Q: What is the target, and where does the binder sit on it?

A: It is a GCN5-related N-acetyltransferase from Bacillales. The binder, a nanobody, sits across a patch of helices, strands and loops, with CDR3 making much of the contact. All structures and binding outcomes here are computed, not measured.

Q: The target sequence is: MKSEYQIRPYQEQDFPAIQRLNAAEGWNQLVRLHDRTKLAWQHSNAAFVVEHAGEVVGYVRGMTDTQVTLYICELLIDAEFRGQGLAQQLFARLHEAYPTTRIEVLASSSSESFYRGQAFRPFYGFRKSFE

The starting nanobody is: QVQLVESGGGLVQAGGSLRLSCAASGALSSLALVTWFRQAPGKEREFVAAVNIGGDYTTYLPSVKGRFTISRDNAKNTVYLQMSSLKPEDTAVYYCGGRRDGDGTYSPFPDYWGQGTQVTVSS

Predicted structure:
């Protein structure tokens, strides 16, 4: 469990693993919209993966202006690997890469306690869906 | 809102089998992920198994892999946990949890919880 985890920038060859993690978590829209999801990753400038024994077991995909704001679009840790501080390591890696930014994310009612436990200060946000 | 009710728990000898059911009061298809958790006395709830409602993916706690099988029947609005080769360390209250389709917002916790069903494995 120690030094076996490595956090590194996302590479295009990781995308099949990203989609496997998305499917296992039930993030079905990201899976079904395969090409759109792949392009979203290509256009994301703050993207990192967690690697364990040669396999991607977690990730963060974010967008940043590099100076003020880093917005997390998705964060995911494989259920098998949760509870080991990997999300904290991903947040630390984002801060290391863009140290002048603040990190922002939208949370759901079920995810609120997780982000509060990670020292995120709550803000009220709104999402509009065009369906 | 979806309500979840677990059933099928009980007392069983080591090496035995049980099948747990998680019945949803609303459409199971309104959920994207159904997860079984368990909680032994004095311990925190731990992940056991999950099934993606819209796909083929299942995930298992390593210590139950090969012994437990999660499955679902959307027409009956029910998720099952088939447990075999049971061991005393599997003794716990088993909870079914459900989560709506995610939009990339990470949550280790489900949106809906059942009340739990007791599984006791005697040696």
């Amino acid at each position: 469990m120690k030094s076996e985890y490595q956090i590194r920038p996302y590479q295009e060859q990781d995308f099949p693993a990203i989609q496997r993690l998305n499917a296992a978590e039930g993030w079905n829209q990201l899976v079904r919209l395969h090409d759109r999801t792949k392009l979203a990753w290509q256009h994301s400038n703050a993207a990192f993966v967690v690697e364990h024994a040669g396999e991607v077991v977690g990730y963060v995909r974010g967008m940043t202006d590099t100076q003020v704001t880093l917005y997390i679009c998705e964060l995911l840790i494989d259920a098998e690997f949760r509870g080991q501080g990997l999300a904290q390591q991903l947040f630390a890696r984002l801060h290391e890469a863009y140290p002048t930014t603040r990190i922002e994310v939208l949370a759901s009612s079920s995810s609120e306690s997780f982000y509060r436990g990670q020292a995120f200060r709550p803000f009220y946000g709104f999402r509009k869906s065009f369906e | 809102q979806v309500q979840l009710v677990e059933s099928g728990g009980g007392l069983v000898q080591a090496g035995g089998s049980l099948r747990l059911s998680c019945a949803a009061s609303g459409a199971l298809s309104s959920l994207a992920l159904v997860t079984w958790f368990r909680q032994a006395p004095g311990k925190e709830r731990e992940f056991v198994a999950a099934v993606n409602i819209g796909g083929d993916y299942t995930t298992y706690l390593p210590s139950v892999k090969g012994r437990f099988t999660i499955s679902r029947d959307n027409a009956k609005n029910t998720v099952y946990l088939q447990m075999s080769s049971l061991k005393p360390e599997d003794t716990a209250v088993y909870y079914c949890g459900g989560r709506r389709d995610g939009d990339g917002t990470y949550s280790p916790f489900p949106d809906y919880w059942g009340q739990g069903t007791q599984v006791t494995v005697s040696s």

How are candidates compared?

A: Each is made from the template, the best design so far, and judged against it. Numbering is sequential along each chain and follows no antibody scheme.

Q: In CDR1, Leu33 rests against target Glu25. Does L33F improve binding, or is it a liability?

A: It's predicted to be a severe liability. No reliable pose emerges, so there are no contacts to explain it, though the ring may be too bulky.

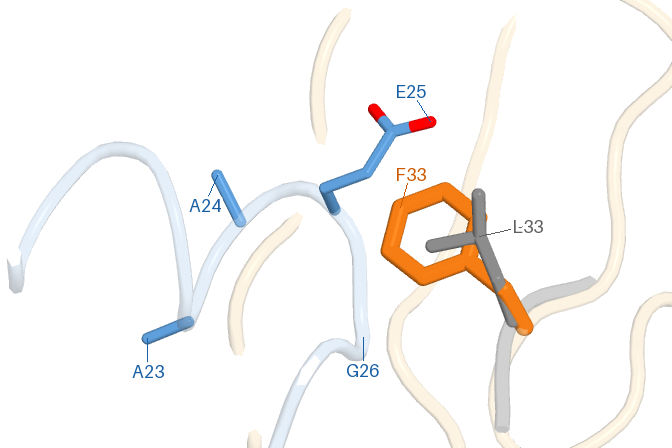
L33F is shown with the old side chain gray, the new one orange and target Ala23, Ala24, Glu25 and Gly26 blue. The close-ups each come from a single predicted structure, whose polar contacts are dashed; some don't hold up in repeat predictions, and the text doesn't count them.

Q: Does L33A, which trims that leucine beside target Glu25, render the binder less effective?

A: Yes, far less effective in the prediction, again without a dependable pose. Since both enlarging and shrinking it hurt, leucine's size and shape probably matter.

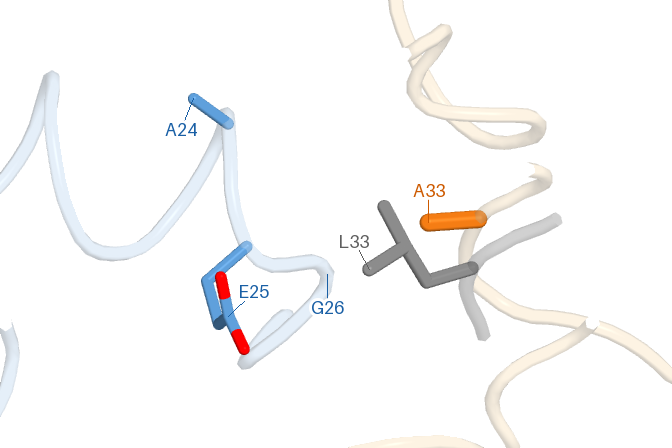
L33A is shown with target Ala24, Glu25 and Gly26.

Q: In CDR3, Pro108 lies against target Phe114. Tell me whether P108V tends to improve or spoil binding.

A: It tends to spoil predicted binding. Valine only grazes target Arg82 and Phe114, and the loop may also miss proline's stiffness.

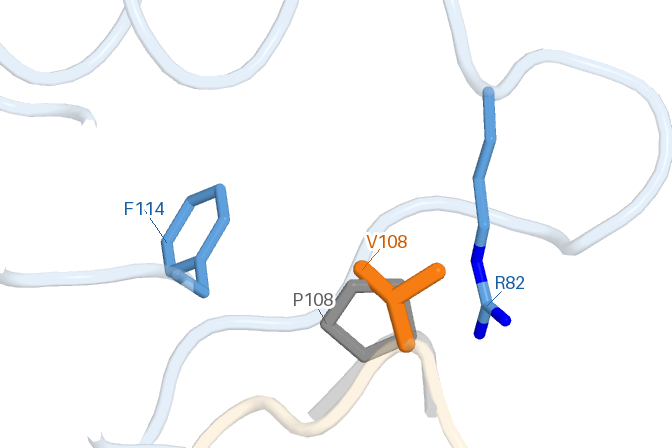
P108V is shown with target Arg82 and Phe114.

Q: Asp111 in CDR3 hydrogen-bonds to target Ser110. After D111S, does the binder bind more or less avidly?

A: Less avidly, as modelled. Serine keeps that bond, and binder Ser107 gains packing against target Ser110, so the contacts don't explain the loss. Aspartate's charge may contribute.

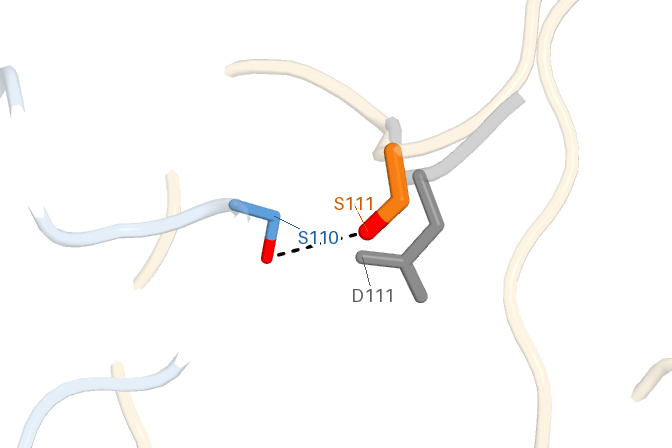
D111S is shown with target Ser110.

Q: Tyr106 in CDR3 nestles against target Leu75, Leu76, Ile77, Arg82 and Phe114, hydrogen-bonding to the arginine. Explain what Y106W does to binding.

A: It impairs predicted binding. Tryptophan keeps those neighbours, reaches target Trp27 and bonds through its backbone to target Tyr115, but drops the hydrogen bond to the arginine. Binder Lys65 gains a salt bridge to target Glu80, while binder Ser107 loses its bond to target Ser110. The larger ring may shift how the loop sits.

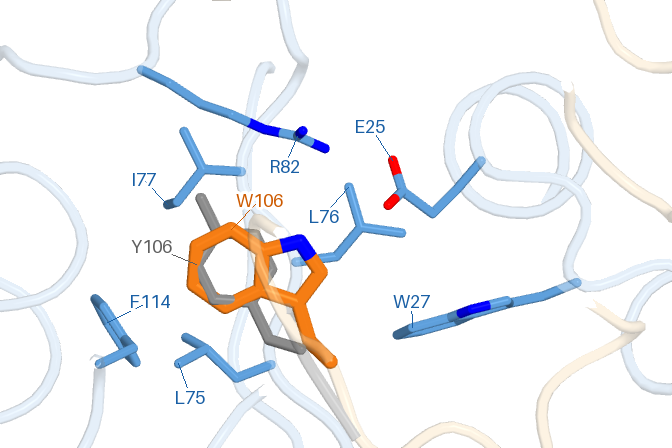
Y106W is shown with target residues including Trp27, Leu75, Ile77, Arg82 and Phe114.

Q: Tyr57 in CDR2 covers target Ala23 and Ala24. Is Y57W an improvement or a liability?

A: Neither; it's predicted to be neutral, and the starting design remains the template. Tryptophan lies against target Arg20 and Ala23, apparently trading one contact along the helix for another of similar worth.

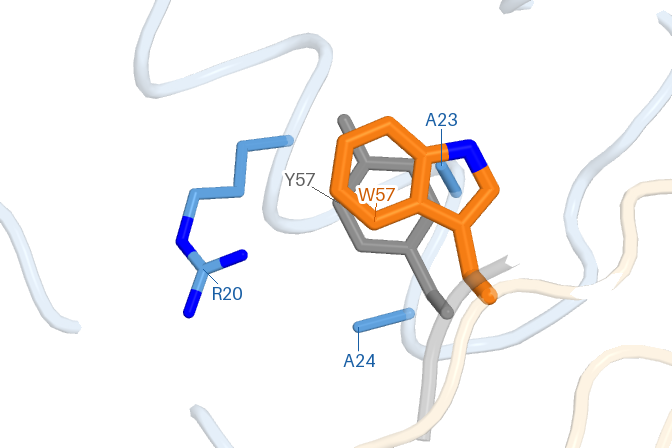
Y57W is shown with target Arg20, Ala23 and Ala24.

Q: Asp101 in CDR3 just brushes target Gly26 and Asn28. Does D101G make the binder less effective?

A: Yes, less effective, by the prediction. Glycine makes no lasting contact. Despite some new contacts elsewhere, binder Arg99 loses its bond to the backbone of target Glu25, binder Asp103 its salt bridge to target Arg127, and binder Ser107 its bond to target Ser110. Glycine may loosen the loop that positions them.

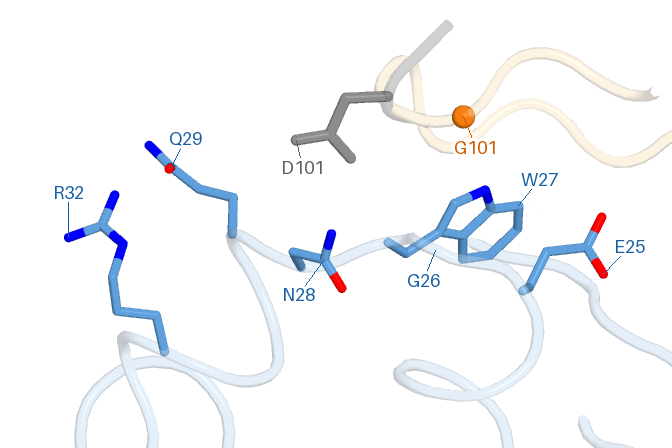
D101G is shown with target Glu25 through Gln29 and Arg32.

Q: Y57E puts an acid in place of the tyrosine over target Ala23 and Ala24. Does the binder then bind more or less avidly?

A: More avidly, the prediction suggests, and this candidate becomes the template. Glutamate touches the same alanines, so contacts alone don't explain the gain. Its charge may suit nearby target Arg20, though no salt bridge appears.

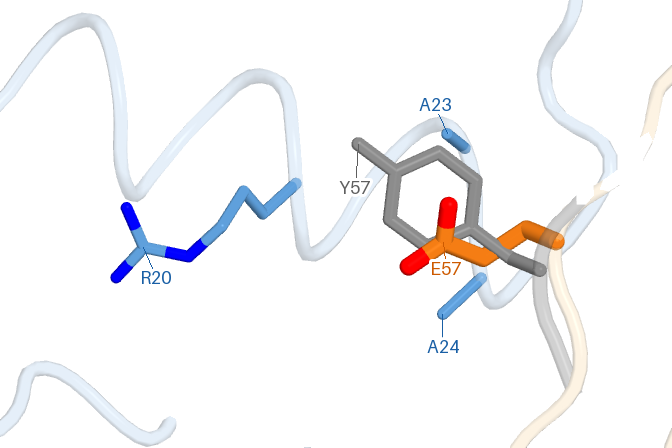
Y57E is shown with target Arg20, Ala23 and Ala24.

Q: In this template, binder Tyr106 touches target Trp27, Leu75, Leu76, Ile77 and Phe114 and hydrogen-bonds to Arg82. What does Y106P do to binding?

A: It impairs computed binding. Of those target residues, proline reaches only Trp27 and Leu75, probably leaving much of the hydrophobic patch uncovered.

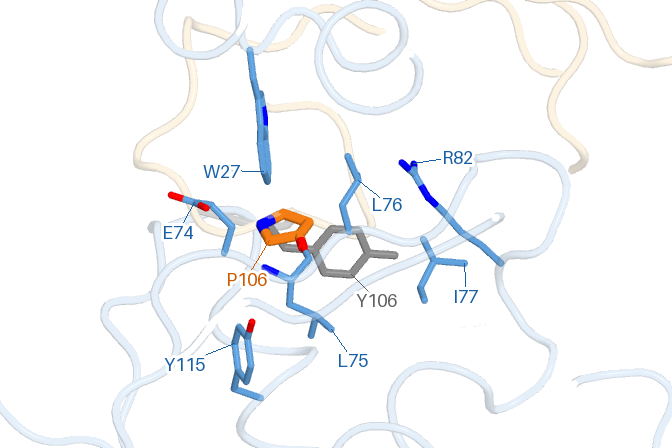
Y106P is shown with target residues including Trp27, Leu75, Leu76, Ile77 and Arg82.

Q: Asp103 in CDR3 now only skims target Trp27 and Arg127. Does D103F help binding, or is it a liability?

A: It's a major liability in the prediction. Phenylalanine settles against target Trp27, Gln29, Leu30 and Glu74, but binder Tyr106 loses its packing with target Leu76 and its bond to Arg82. The new ring may gain its contacts by unseating the tyrosine, and it removes a charge near target Arg127.

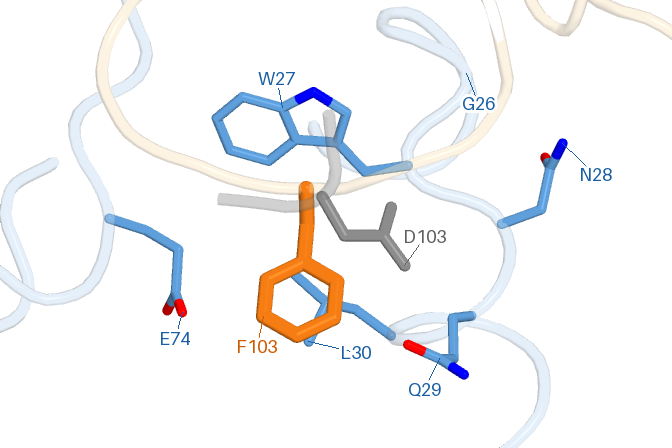
D103F is shown with target residues including Trp27, Gln29, Leu30 and Glu74.

Q: Gly54 in CDR2 makes glancing contact with target Asn28. Does G54D render the binder less effective?

A: Yes, it's expected to be far less effective. Aspartate finds no stable partner, and binder Asn52 loses its contact with target Gly26 and its bond to Asn28, although binder Lys65 pairs with target Glu80. A side chain here may disturb the fit of CDR2.

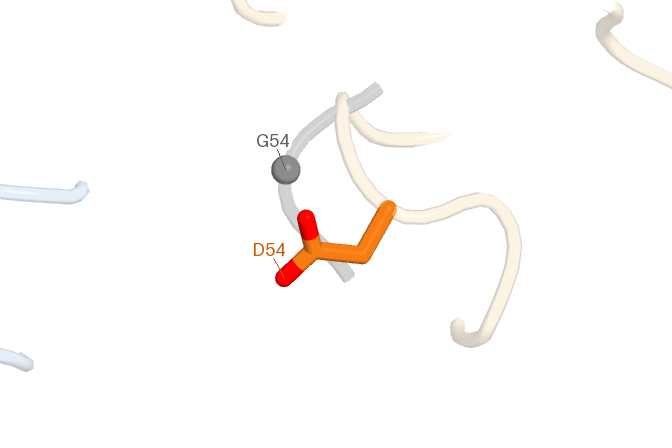
G54D is shown with the old binder laid onto the new pose and no target residue near enough to draw.

Q: Take binder Tyr106 again, on the patch around target Leu75 and Phe114. Does Y106I tend to improve or spoil binding?

A: It tends to spoil predicted binding badly. Isoleucine touches target Leu75, Ile77, Phe114 and Tyr115 and bonds backbone to backbone with Leu75, but misses Trp27, Leu76 and Arg82. Taken with tryptophan and proline, this suggests that tyrosine's shape counts for more than hydrophobicity alone.

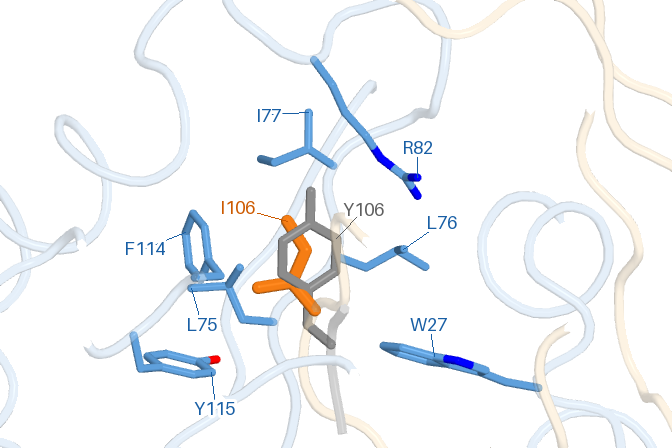
Y106I is shown with target residues including Leu75, Ile77, Phe114 and Tyr115.

Q: L33K puts a positive charge where leucine meets target Glu25. Is binding more or less avid afterward?

A: Far less avid, as computed. Lysine keeps the contact and forms a salt bridge with that glutamate, but also approaches the positive target Arg82. Repulsion may add to the problem suggested by phenylalanine and alanine, the loss of leucine's close fit.

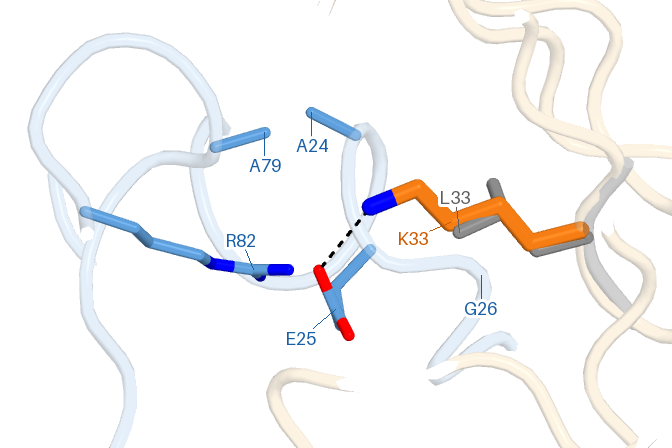
L33K is shown with target Ala24, Glu25, Gly26, Ala79 and Arg82.

Q: Explain what G54H does to binding, at the glycine that grazes target Asn28.

A: It impairs modelled binding. Histidine holds no steady contact, and binder Asn52 again lets go of target Gly26 and Asn28. Binder Thr59 and Lys65 gain contacts around target Glu80, evidently without compensating. Two unlike side chains causing the same losses suggest a need for glycine's small size or backbone freedom.

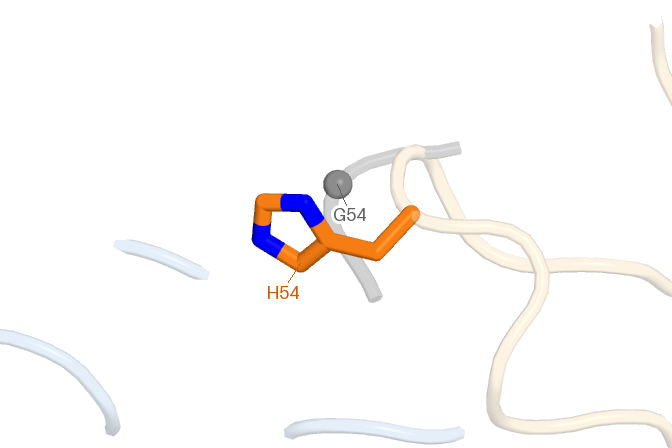
G54H is shown with the old binder laid onto the new pose and no target residue near enough to draw.

Q: With Y57E in place, binder Pro108 still leans on target Phe114. Is P108V an improvement or a liability here?

A: It's a predicted liability here too. Valine rests on target Arg82, and although bonds form elsewhere, binder Tyr106 loses its bond to that arginine and binder Asp111 its bond to target Ser110. Proline probably helps arrange this stretch of CDR3.

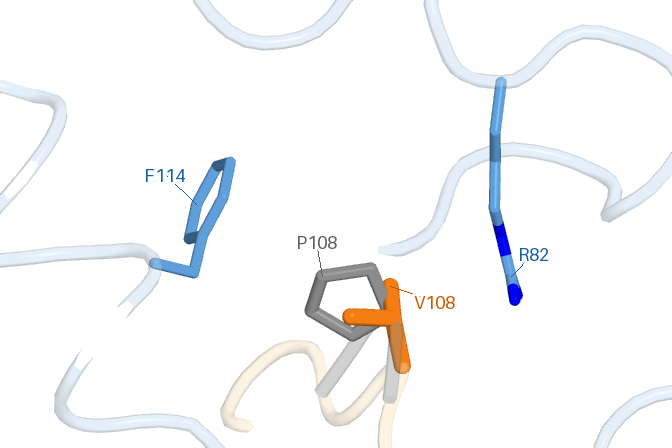
P108V is shown with target Arg82 and Phe114.

Q: Does D111T, at the aspartate bonded to target Ser110, leave the binder less effective?

A: Yes, less effective, as modelled. Threonine scarcely reaches that serine, and binder Ser107 loses its own bond to it. Neither serine nor threonine stands in for aspartate, which hints that the carboxylate is useful.

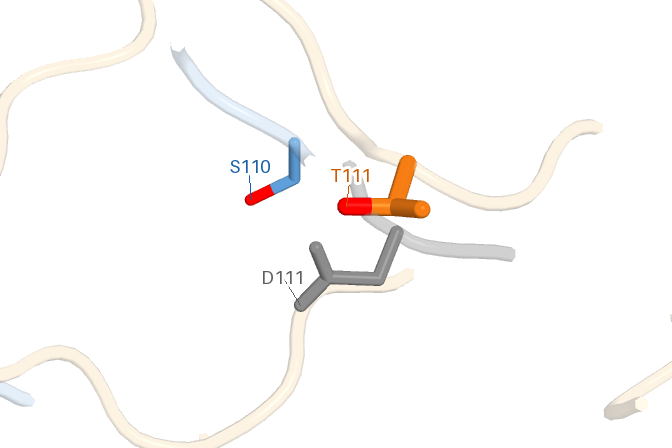
D111T is shown with target Ser110.

Q: Ser107 in CDR3 hydrogen-bonds to target Ser110 and touches Ser111. Tell me whether S107P tends to improve or spoil binding.

A: It tends to improve predicted binding, and the change joins Y57E in the template. Proline gives up the bond and lies against target Ser111 and Phe114. Binder Thr105 gains contact with target Ser108, binder Pro108 moves from target Phe114 to Glu25, and binder Tyr106 exchanges its bond to target Arg82 for a backbone bond to Tyr115. Proline plausibly stiffens the loop while offering the phenylalanine a nonpolar surface.

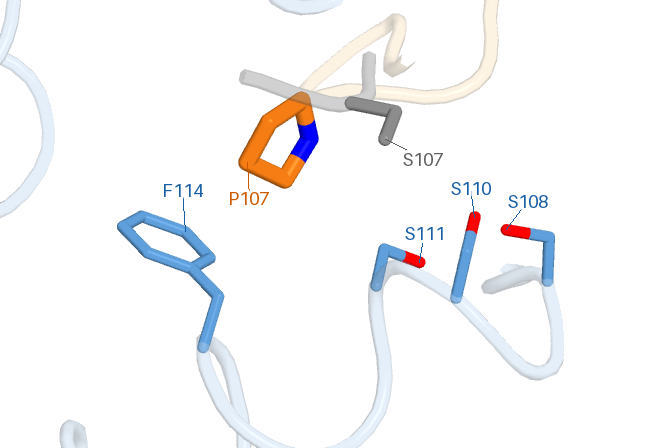
S107P is shown with target Ser108, Ser110, Ser111 and Phe114.

Q: Which design comes out best overall?

A: The one carrying Y57E/S107P. It is predicted to bind far better than the starting nanobody, with a confidently modelled interface. Its sequence is: QVQLVESGGGLVQAGGSLRLSCAASGALSSLALVTWFRQAPGKEREFVAAVNIGGDETTYLPSVKGRFTISRDNAKNTVYLQMSSLKPEDTAVYYCGGRRDGDGTYPPFPDYWGQGTQVTVSS

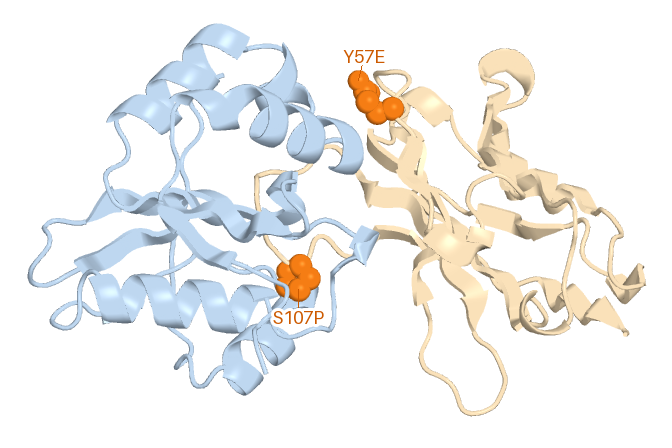
The whole final complex is shown with the target pale blue, the binder pale orange and the changed side chains, Glu57 and Pro107, as orange spheres.

Q: What does this target want from a binder?

A: The predictions favor a firmly shaped CDR3, with Tyr106 against target Leu75, Leu76, Ile77, Arg82 and Phe114, followed by prolines at 107 and 108. Around it, binder Arg99 and Asp103 form salt bridges with target Glu25 and Arg127 respectively, and aspartates are preferred at binder positions 101 and 111.

In CDR1, they favor Leu33 against target Glu25. In CDR2, they favor Asn52 bonded to target Ala23 and Asn28, glycine at binder position 54, and glutamate over either aromatic tried at 57. Framework Phe47 and Pro62 meet target Ala79 and Glu80, though these two, like binder Asn52 and Arg99, are not tested by any change.

On the binder, the predictions argue against resizing or charging Leu33, adding a side chain at 54, putting phenylalanine at 103, replacing Tyr106 or loosening CDR3. A new contact or salt bridge is not enough to recommend a change, because it can come at the cost of the surrounding fit.